Editing a minibinder against a short chain dehydrogenase

The target is a short chain dehydrogenase from Bacteroidota.

Target sequence: MRKVALITGSAKRIGRAVALHLAQSGWDLALHFHHSETAAAELKKELKHINSRGTYRLFQADLNHVPDVESLISNVISVFAGLDLLVNNASVFQPGTIQDTSSMLLQRNLQVNFIAPFILTREFAIHADNGVIVNLVDTRVRKNSFSHAAYSLSKKVLWELTQMSAVELAPAFRVNAIAPGAVLPPEGKDETYLNTLAESTPLKEPAGLKPVLQSLSYILENENLTGQVLFCDSGEQLL

Starting binder: MVTQKEIDDLYREWRAVLDEFEKKAREVLGDDAAQVYQILSEMSGEAGDELKRLLQEIDDLAERLYDLYQEYDAQQ

Folding the sequences together gives this model.
């Protein structure tokens, strides 16, 4: 039986790269999206070209909508007859200091970045006998930010969830996190933009997508690894 | 080089759209506005479509701010 992965926010950026990487490695994929239906459909076509033997299915869910989140794992399992890997990649970024953050905005950051991963972790543990969970956090989880307080706190509590769930759900589940640096240039910029950002890091080398994918493979292959965060940021978090 | 003025200008734009969204949510949902993000996907009609459109604009602006913050921090 081929292993099955659910990737939240699969249509763009890191989620897309993870999907392509896993398909090349022979995984069947549950591809979560919310608004990006066209991009998700295009990704599914690319995956069939890369590995035509895999099964790739789209799952629309709004991670702000608790009933959608609560049903997502069981919906995936009913289609694939199993689930082996959950990648909590979907994320929302919103700026704001503590004083500038409305209750609505605070709740949104927490819901998407923390509560949805919490619920998905719970449902995976209930509906499967074993598995691996990988949480995408942020290189800045060790820093305090005042320009995007709600976002930063939401990623910090996701890191705490990683540790707590790794202990509670062992030995059946392993739970780890990846903290990327700058992985892709913004729209309208090229790779020289990433090289410029890299000059401020200890290694002076762009983080890029490759270290994230290598860290994912390492987590999957190293059965001794649980409760850990792999910083793929050229050392940025130490500054 | 990203300047503080560029960040401030984009933040102000994002804030204006966010304020419009929250105001519209209160007008449409009244006491339920606190739950707008949780129920928006179930909303239909012109009001729901407008809130979804504003939210997409908010997200697009926030994504641009994320990139500017990252670049600005790297310059320090």

Every structure and every effect on binding described here is a computational prediction, not a measurement.

The binder's W14 hydrogen-bonds to target Q94 and lies against P95 and L105, its I58 grazes target Q94, and its D67 meets target P186 and Y193. With W14Y/I58S/D67H, would it be predicted to hold on more firmly? No, about as firmly, so the starting design remains the parent sequence, on which edits are made. Binder Y14 hydrogen-bonds to the backbone of target P95, perhaps offsetting the contacts lost with tryptophan.

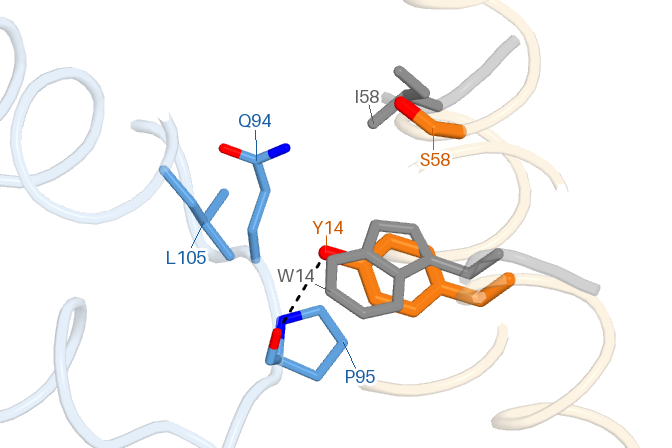
W14Y and I58S near target Q94, P95 and L105, with old side chains gray, new ones orange and target residues blue. Each close-up shows one of several predicted models, with close polar atoms joined by dashes; the text goes by what most predictions agree on, which may be fewer bonds.

Binder E63 only brushes target R13, while binder L65 rests on target P95. Should E63N/L65M be considered a downgrade? No, it is predicted to be a lateral move. Methionine keeps the contact with target P95, suggesting that either nonpolar side chain suits that ring.

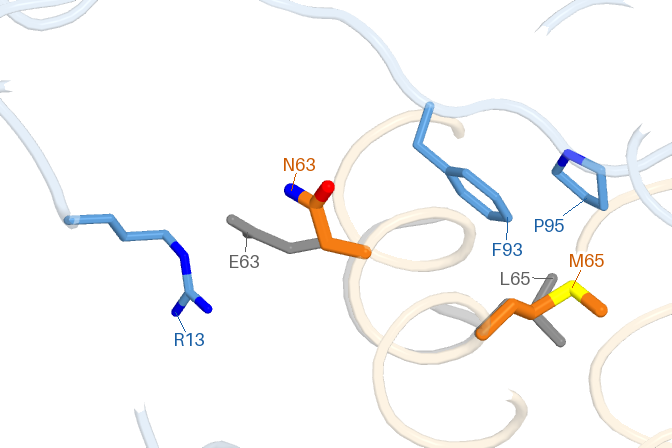
L65M and E63N near target R13, F93 and P95.

Binder Y69 lies against target F93, P95 and S147, and binder E71 against target Y193. Is Y69V/E71M an upgrade or a downgrade? Neither, by prediction. Valine hardly reaches the target, but methionine spreads across target A182, P186, Y193, L194 and L197, so one nonpolar patch may compensate for another.

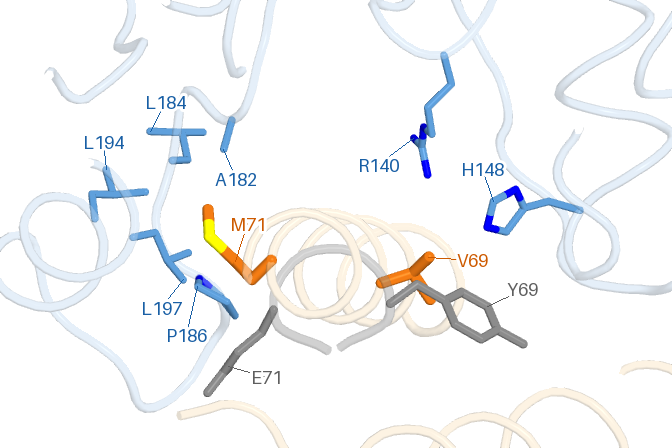
E71M and Y69V near target R140, H148, P186 and L197.

Binder Y37 contacts target N64, M104 and R108, the backbone of binder Q38 hydrogen-bonds to target H65, and binder D73 skims target R140. Would Y37F/Q38Y/D73A bind less well than the parent sequence? Yes, it is predicted to bind far less well. Phenylalanine keeps the same neighbors, but binder Y38 meets target Q111 and loses the backbone bond. That loss or the missing hydroxyl at binder position 37 could be responsible.

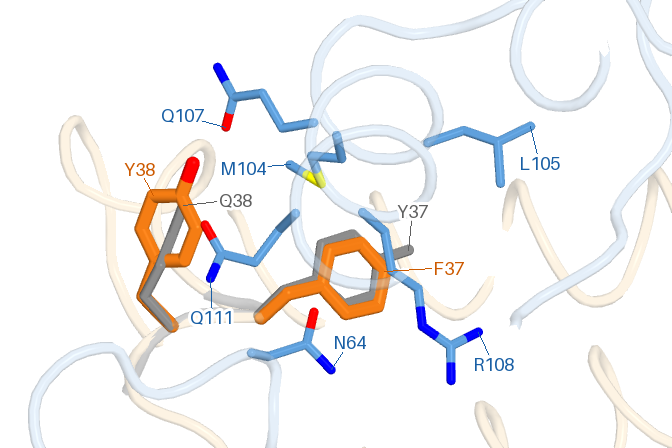
Y37F and Q38Y near target N64, M104, R108 and Q111.

Binder W14 touches target Q94, P95 and L105, and binder E42 hydrogen-bonds to target H65. Would W14Y/E42Q give a firmer hold? No, the computed hold is about the same. Tyrosine again bonds to the backbone of target P95. Glutamine stays against target H65 without the hydrogen bond, which therefore seems dispensable.

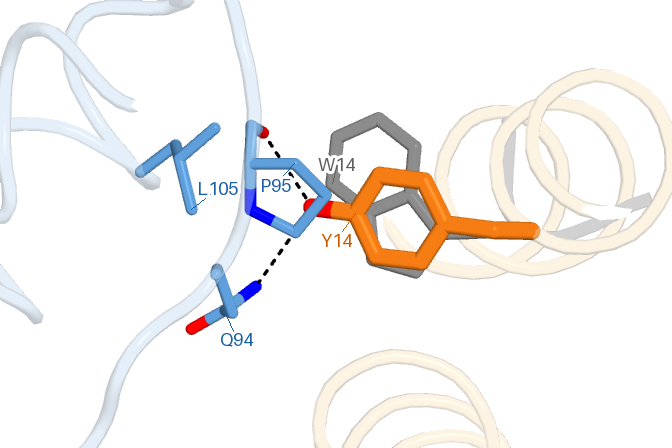
W14Y near target Q94, P95 and L105.

Binder L55 leans on target R108, binder Q56 grazes target H35, and binder D59 makes a salt bridge to target R108 and a hydrogen bond to Q94. Does L55D/Q56S/D59V count as a downgrade? No, the prediction is essentially unchanged. Valine gives up both bonds, but binder D55 takes over the salt bridge, suggesting that the arginine accepts an acid from either helical turn.

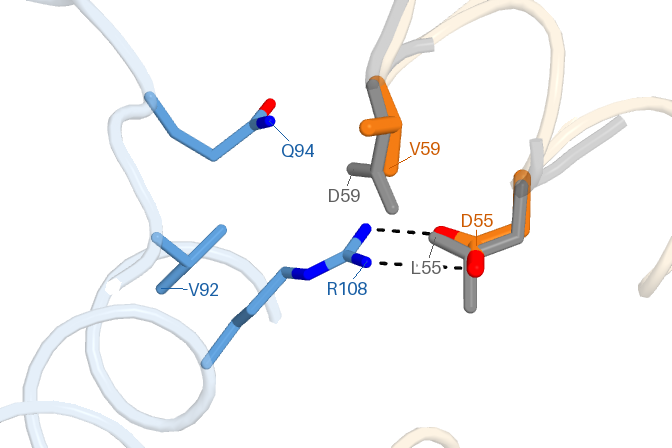
D59V and L55D near target V92, Q94 and R108.

Binder R26 brushes target M104, binder Y37 sits among target N64, M104 and R108, and binder A62 nestles against target F93 and Q94. Is R26N/Y37L/A62V a step up or down? A large step down in predicted binding. Leucine keeps tyrosine's neighbors, but valine loses target Q94, as do the hydrogen bonds from binder W14 and D59. A branched side chain may crowd this spot, though the lost tyrosine could also matter.

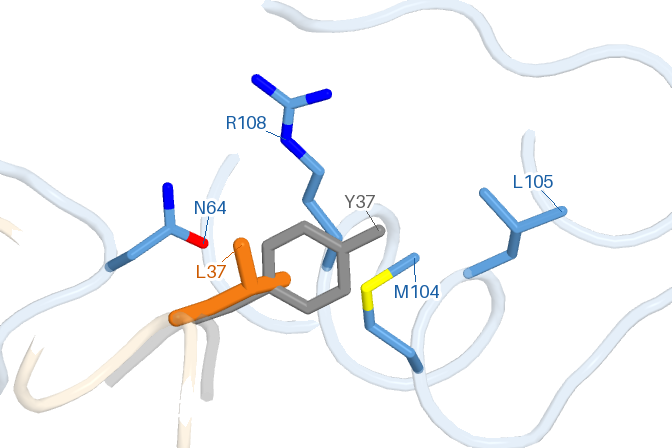
Y37L near target N64, M104, L105 and R108.

Binder E42 hydrogen-bonds to target H65, and binder Y66 rests on target F93. Would the E42Q/Y66R mutant bind less well? No, it is predicted to bind better, and it becomes the parent sequence. Binder R66 still lies on target F93 and adds a salt bridge to D138 and a hydrogen bond to Y151, despite the target's positive R140 nearby. Since E42Q also appeared in a neutral mutant, these new bonds are a plausible explanation, though neither edit is tested alone.

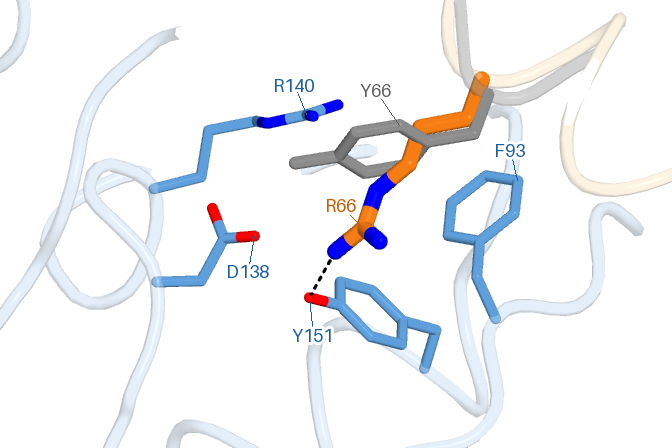
Y66R near target F93, D138, R140 and Y151.

Binder L18 skims target L105, binder Q38 bonds through its backbone to target H65, and binder L55 leans on target R108. Had the binder carried L18Q/Q38G/L55E, would it hold on more firmly? Yes, the modelled hold is firmer, and all three edits join the parent sequence. Binder E55 forms a salt bridge with target R108, glycine keeps the backbone bond, and glutamine stays marginal. A second acid beside the arginine may help, but the gain belongs to the three edits together.

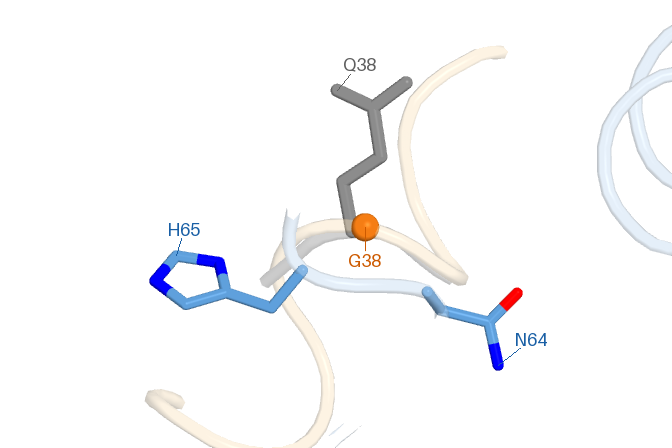
Q38G near target N64 and H65.

Binder Q70 now touches target L197, and binder D73 grazes target R140. Should Q70F/D73Q be considered a downgrade? Yes, a predicted downgrade. Phenylalanine settles against target F93 and R140, while binder A62 loses its contacts and binder R66 loses its bridge to target D138. The bulky ring may be displacing its neighbors.

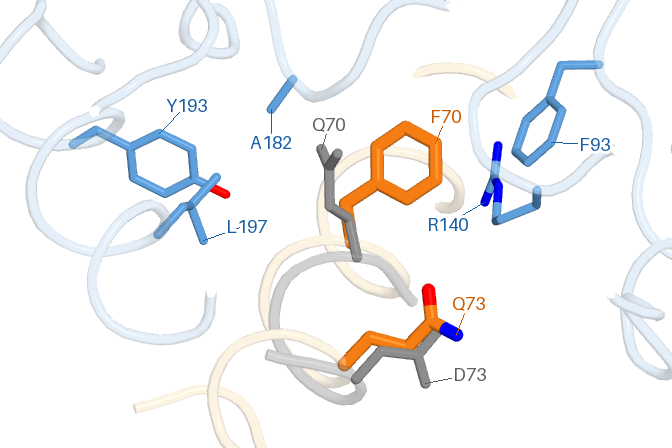
Q70F and D73Q near target F93, R140 and L197.

Binder A34, in a loop, brushes target M104 and Q107, while binder D67 and Q70 touch target P186 and L197 respectively. Is A34L/D67F/Q70R an upgrade or a downgrade? Neither; it is computed to be a sideways move. All three side chains reach more of the target, and arginine pairs with target E236. Its closeness to the positive target R140, and contacts lost by binder A25 and A74, may cancel the gains.

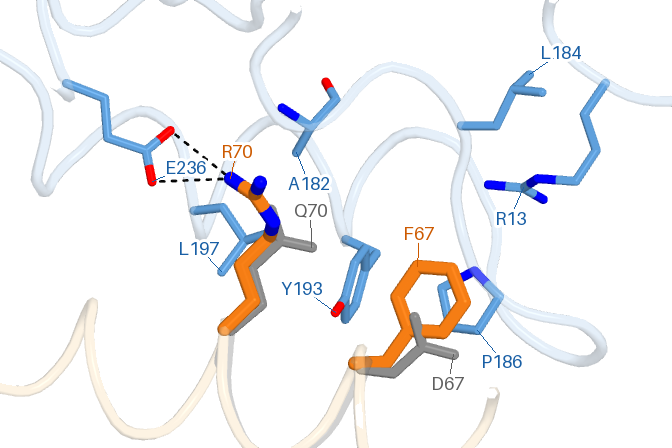
Q70R and D67F near target P186, Y193, L197 and E236.

Binder A34 skims target M104 and Q107, binder D59 bonds to target Q94 and R108, and binder A62 fits against target F93 and Q94. Would A34L/D59Q/A62F bind less well than the parent sequence? Yes, far less well, by prediction. Phenylalanine reaches target P95 too, but glutamine makes neither of aspartate's bonds, and binder W14 and R66 lose their bonds to target Q94 and D138. Crowding at binder position 62 is again plausible, though inseparable from the lost acid.

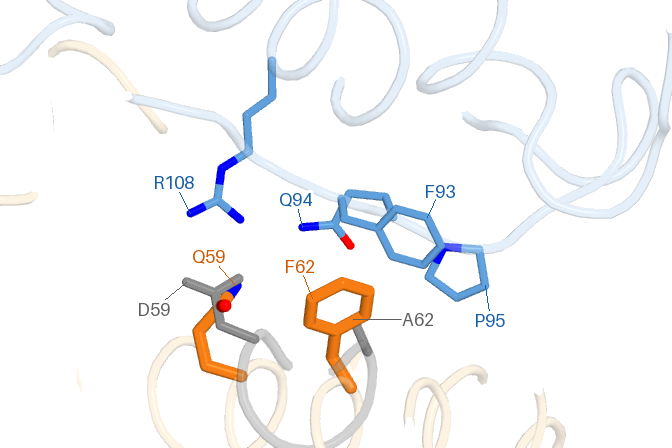
A62F and D59Q near target F93, Q94, P95 and R108.

Binder Y69 covers target F93, P95 and S147, and binder Q70 and A74 both touch target L197. Would Y69Q/Q70F/A74H tighten the hold? No, it is expected to loosen it. Histidine gains a hydrogen bond to target E236, but glutamine finds no lasting partner. As in the earlier Q70F mutant, binder A62 loses its contacts and binder R66 its salt bridge, which hints at a shared cause.

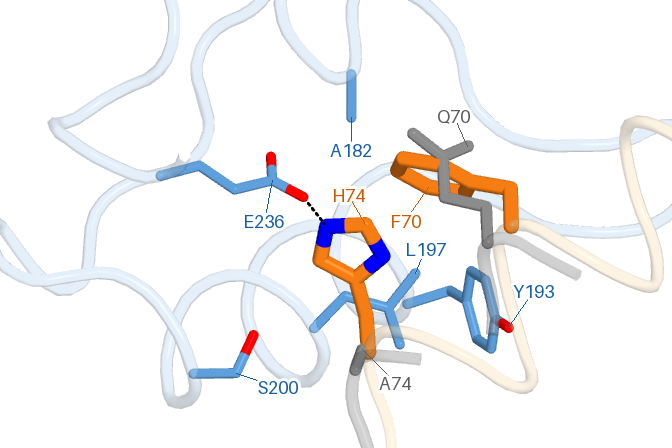
Q70F and A74H near target A182, L197 and E236.

Binder Q35 grazes target Q107, and binder E55 pairs with target R108. Is Q35R/E55W a downgrade from the parent sequence? Yes, predicted binding is weaker. The new arginine makes no stable contact, and tryptophan lies against target R108 without balancing its charge. The lost salt bridge is a likely contributor, although the edits are not separated.

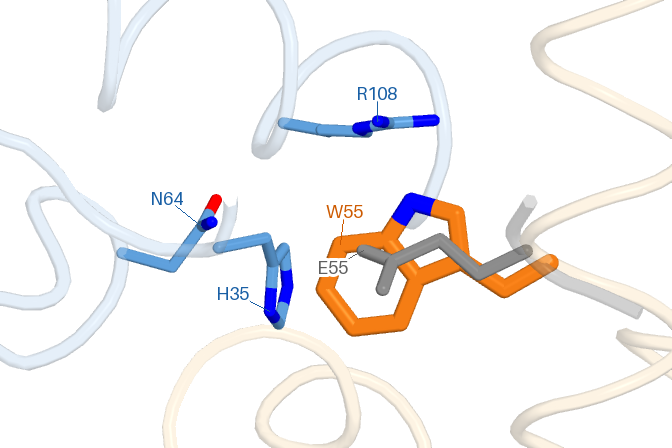
E55W near target H35, N64 and R108.

Binder A34 lightly touches target M104 and Q107, and binder Q70 meets target L197. Does A34L/Q70R move binding up or down? Neither, in the prediction. Leucine lies across target S103, M104 and Q107, and arginine against target A182 and L197, this time without a salt bridge. Extra contact at these edges appears to bring little.

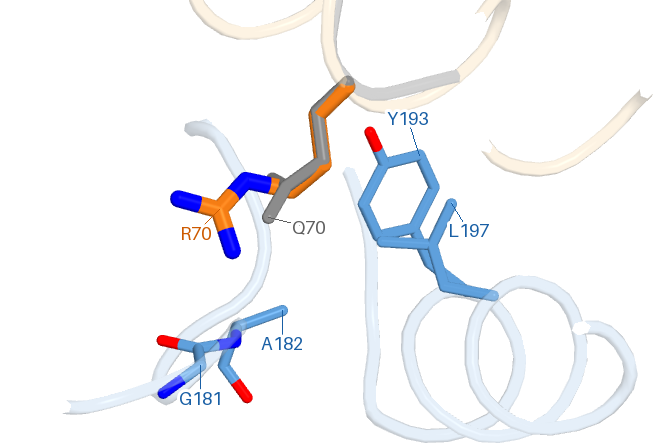
Q70R near target G181, A182, Y193 and L197.

Binder E22 hydrogen-bonds to target S102 and touches M104, while binder Q70 rests on target L197. Would E22P/Q70L bind less well? Yes, its computed binding is far weaker. Leucine keeps target L197, but proline loses the hydrogen bond, and binder A25 and Y37 lose target M104 and N64 respectively. Proline lacks the backbone hydrogen that a helix relies on, so it may distort the binder's first helix, though a cost from leucine cannot be excluded.

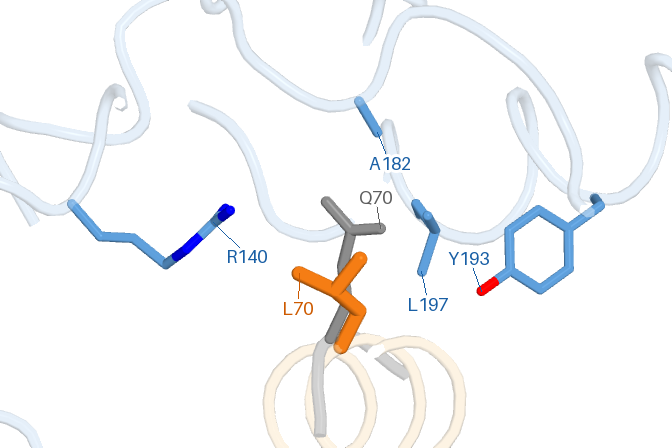
Q70L near target R140, A182, Y193 and L197.

Binder D59 bonds to target Q94 and R108, binder R66 engages target F93, D138 and Y151, and binder Y69 covers target F93, P95 and S147. With D59Q/R66E/Y69H, would the binder hold on more firmly? No, far less firmly, by prediction. Glutamate pairs with target R140 in place of the bonds to D138 and Y151, glutamine loses contact, and histidine only skims target H148. The new salt bridge apparently cannot repay these combined losses.

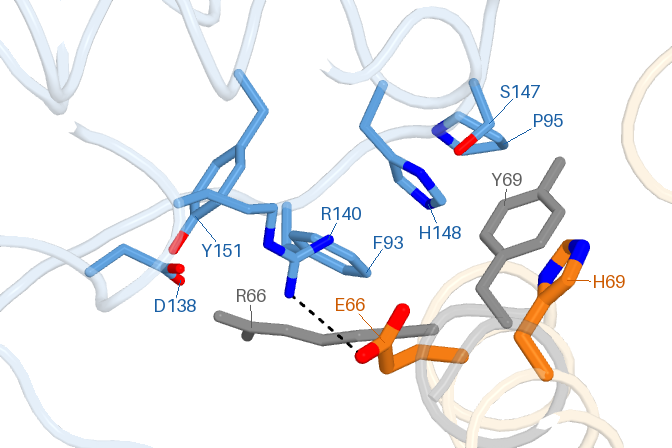
R66E and Y69H near target F93, D138, R140, H148 and Y151.

The best design overall carries L18Q/Q38G/E42Q/L55E/Y66R. It is predicted to bind better than the starting design, and its interface is modelled with confidence.

Final sequence: MVTQKEIDDLYREWRAVQDEFEKKAREVLGDDAAQVYGILSQMSGEAGDELKRLEQEIDDLAERLRDLYQEYDAQQ

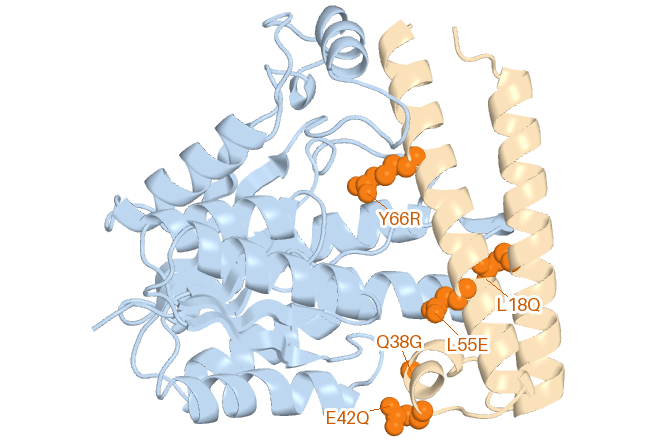
The final complex, with the target pale blue, the binder pale orange and the side chains that differ from the start as orange spheres.

What does this target want from a binder? The predictions favor matched charges along the binder's third helix: acids at 55 and 59 facing target R108, and arginine at 66, which lies on target F93 while reaching D138 and Y151. Between them they favor a small alanine at binder position 62, against target F93 and Q94. Because edits came in groups, these preferences are inferences.

The favored design also keeps binder Y37 against target N64, M104 and R108, a backbone bond from binder position 38 to target H65, and the helix-compatible binder E22 bonded to target S102. Around target P95 it places aromatic or nonpolar side chains, with tryptophan or tyrosine accepted at binder position 14 and leucine or methionine at 65.

The predictions disfavor mutants that enlarge binder position 62, replace its Y37, put proline at 22 or phenylalanine at 70, reverse the charge at 66, or give up either acid once both face target R108. Added contact at binder positions 34, 67 and 71 brings no clear predicted gain.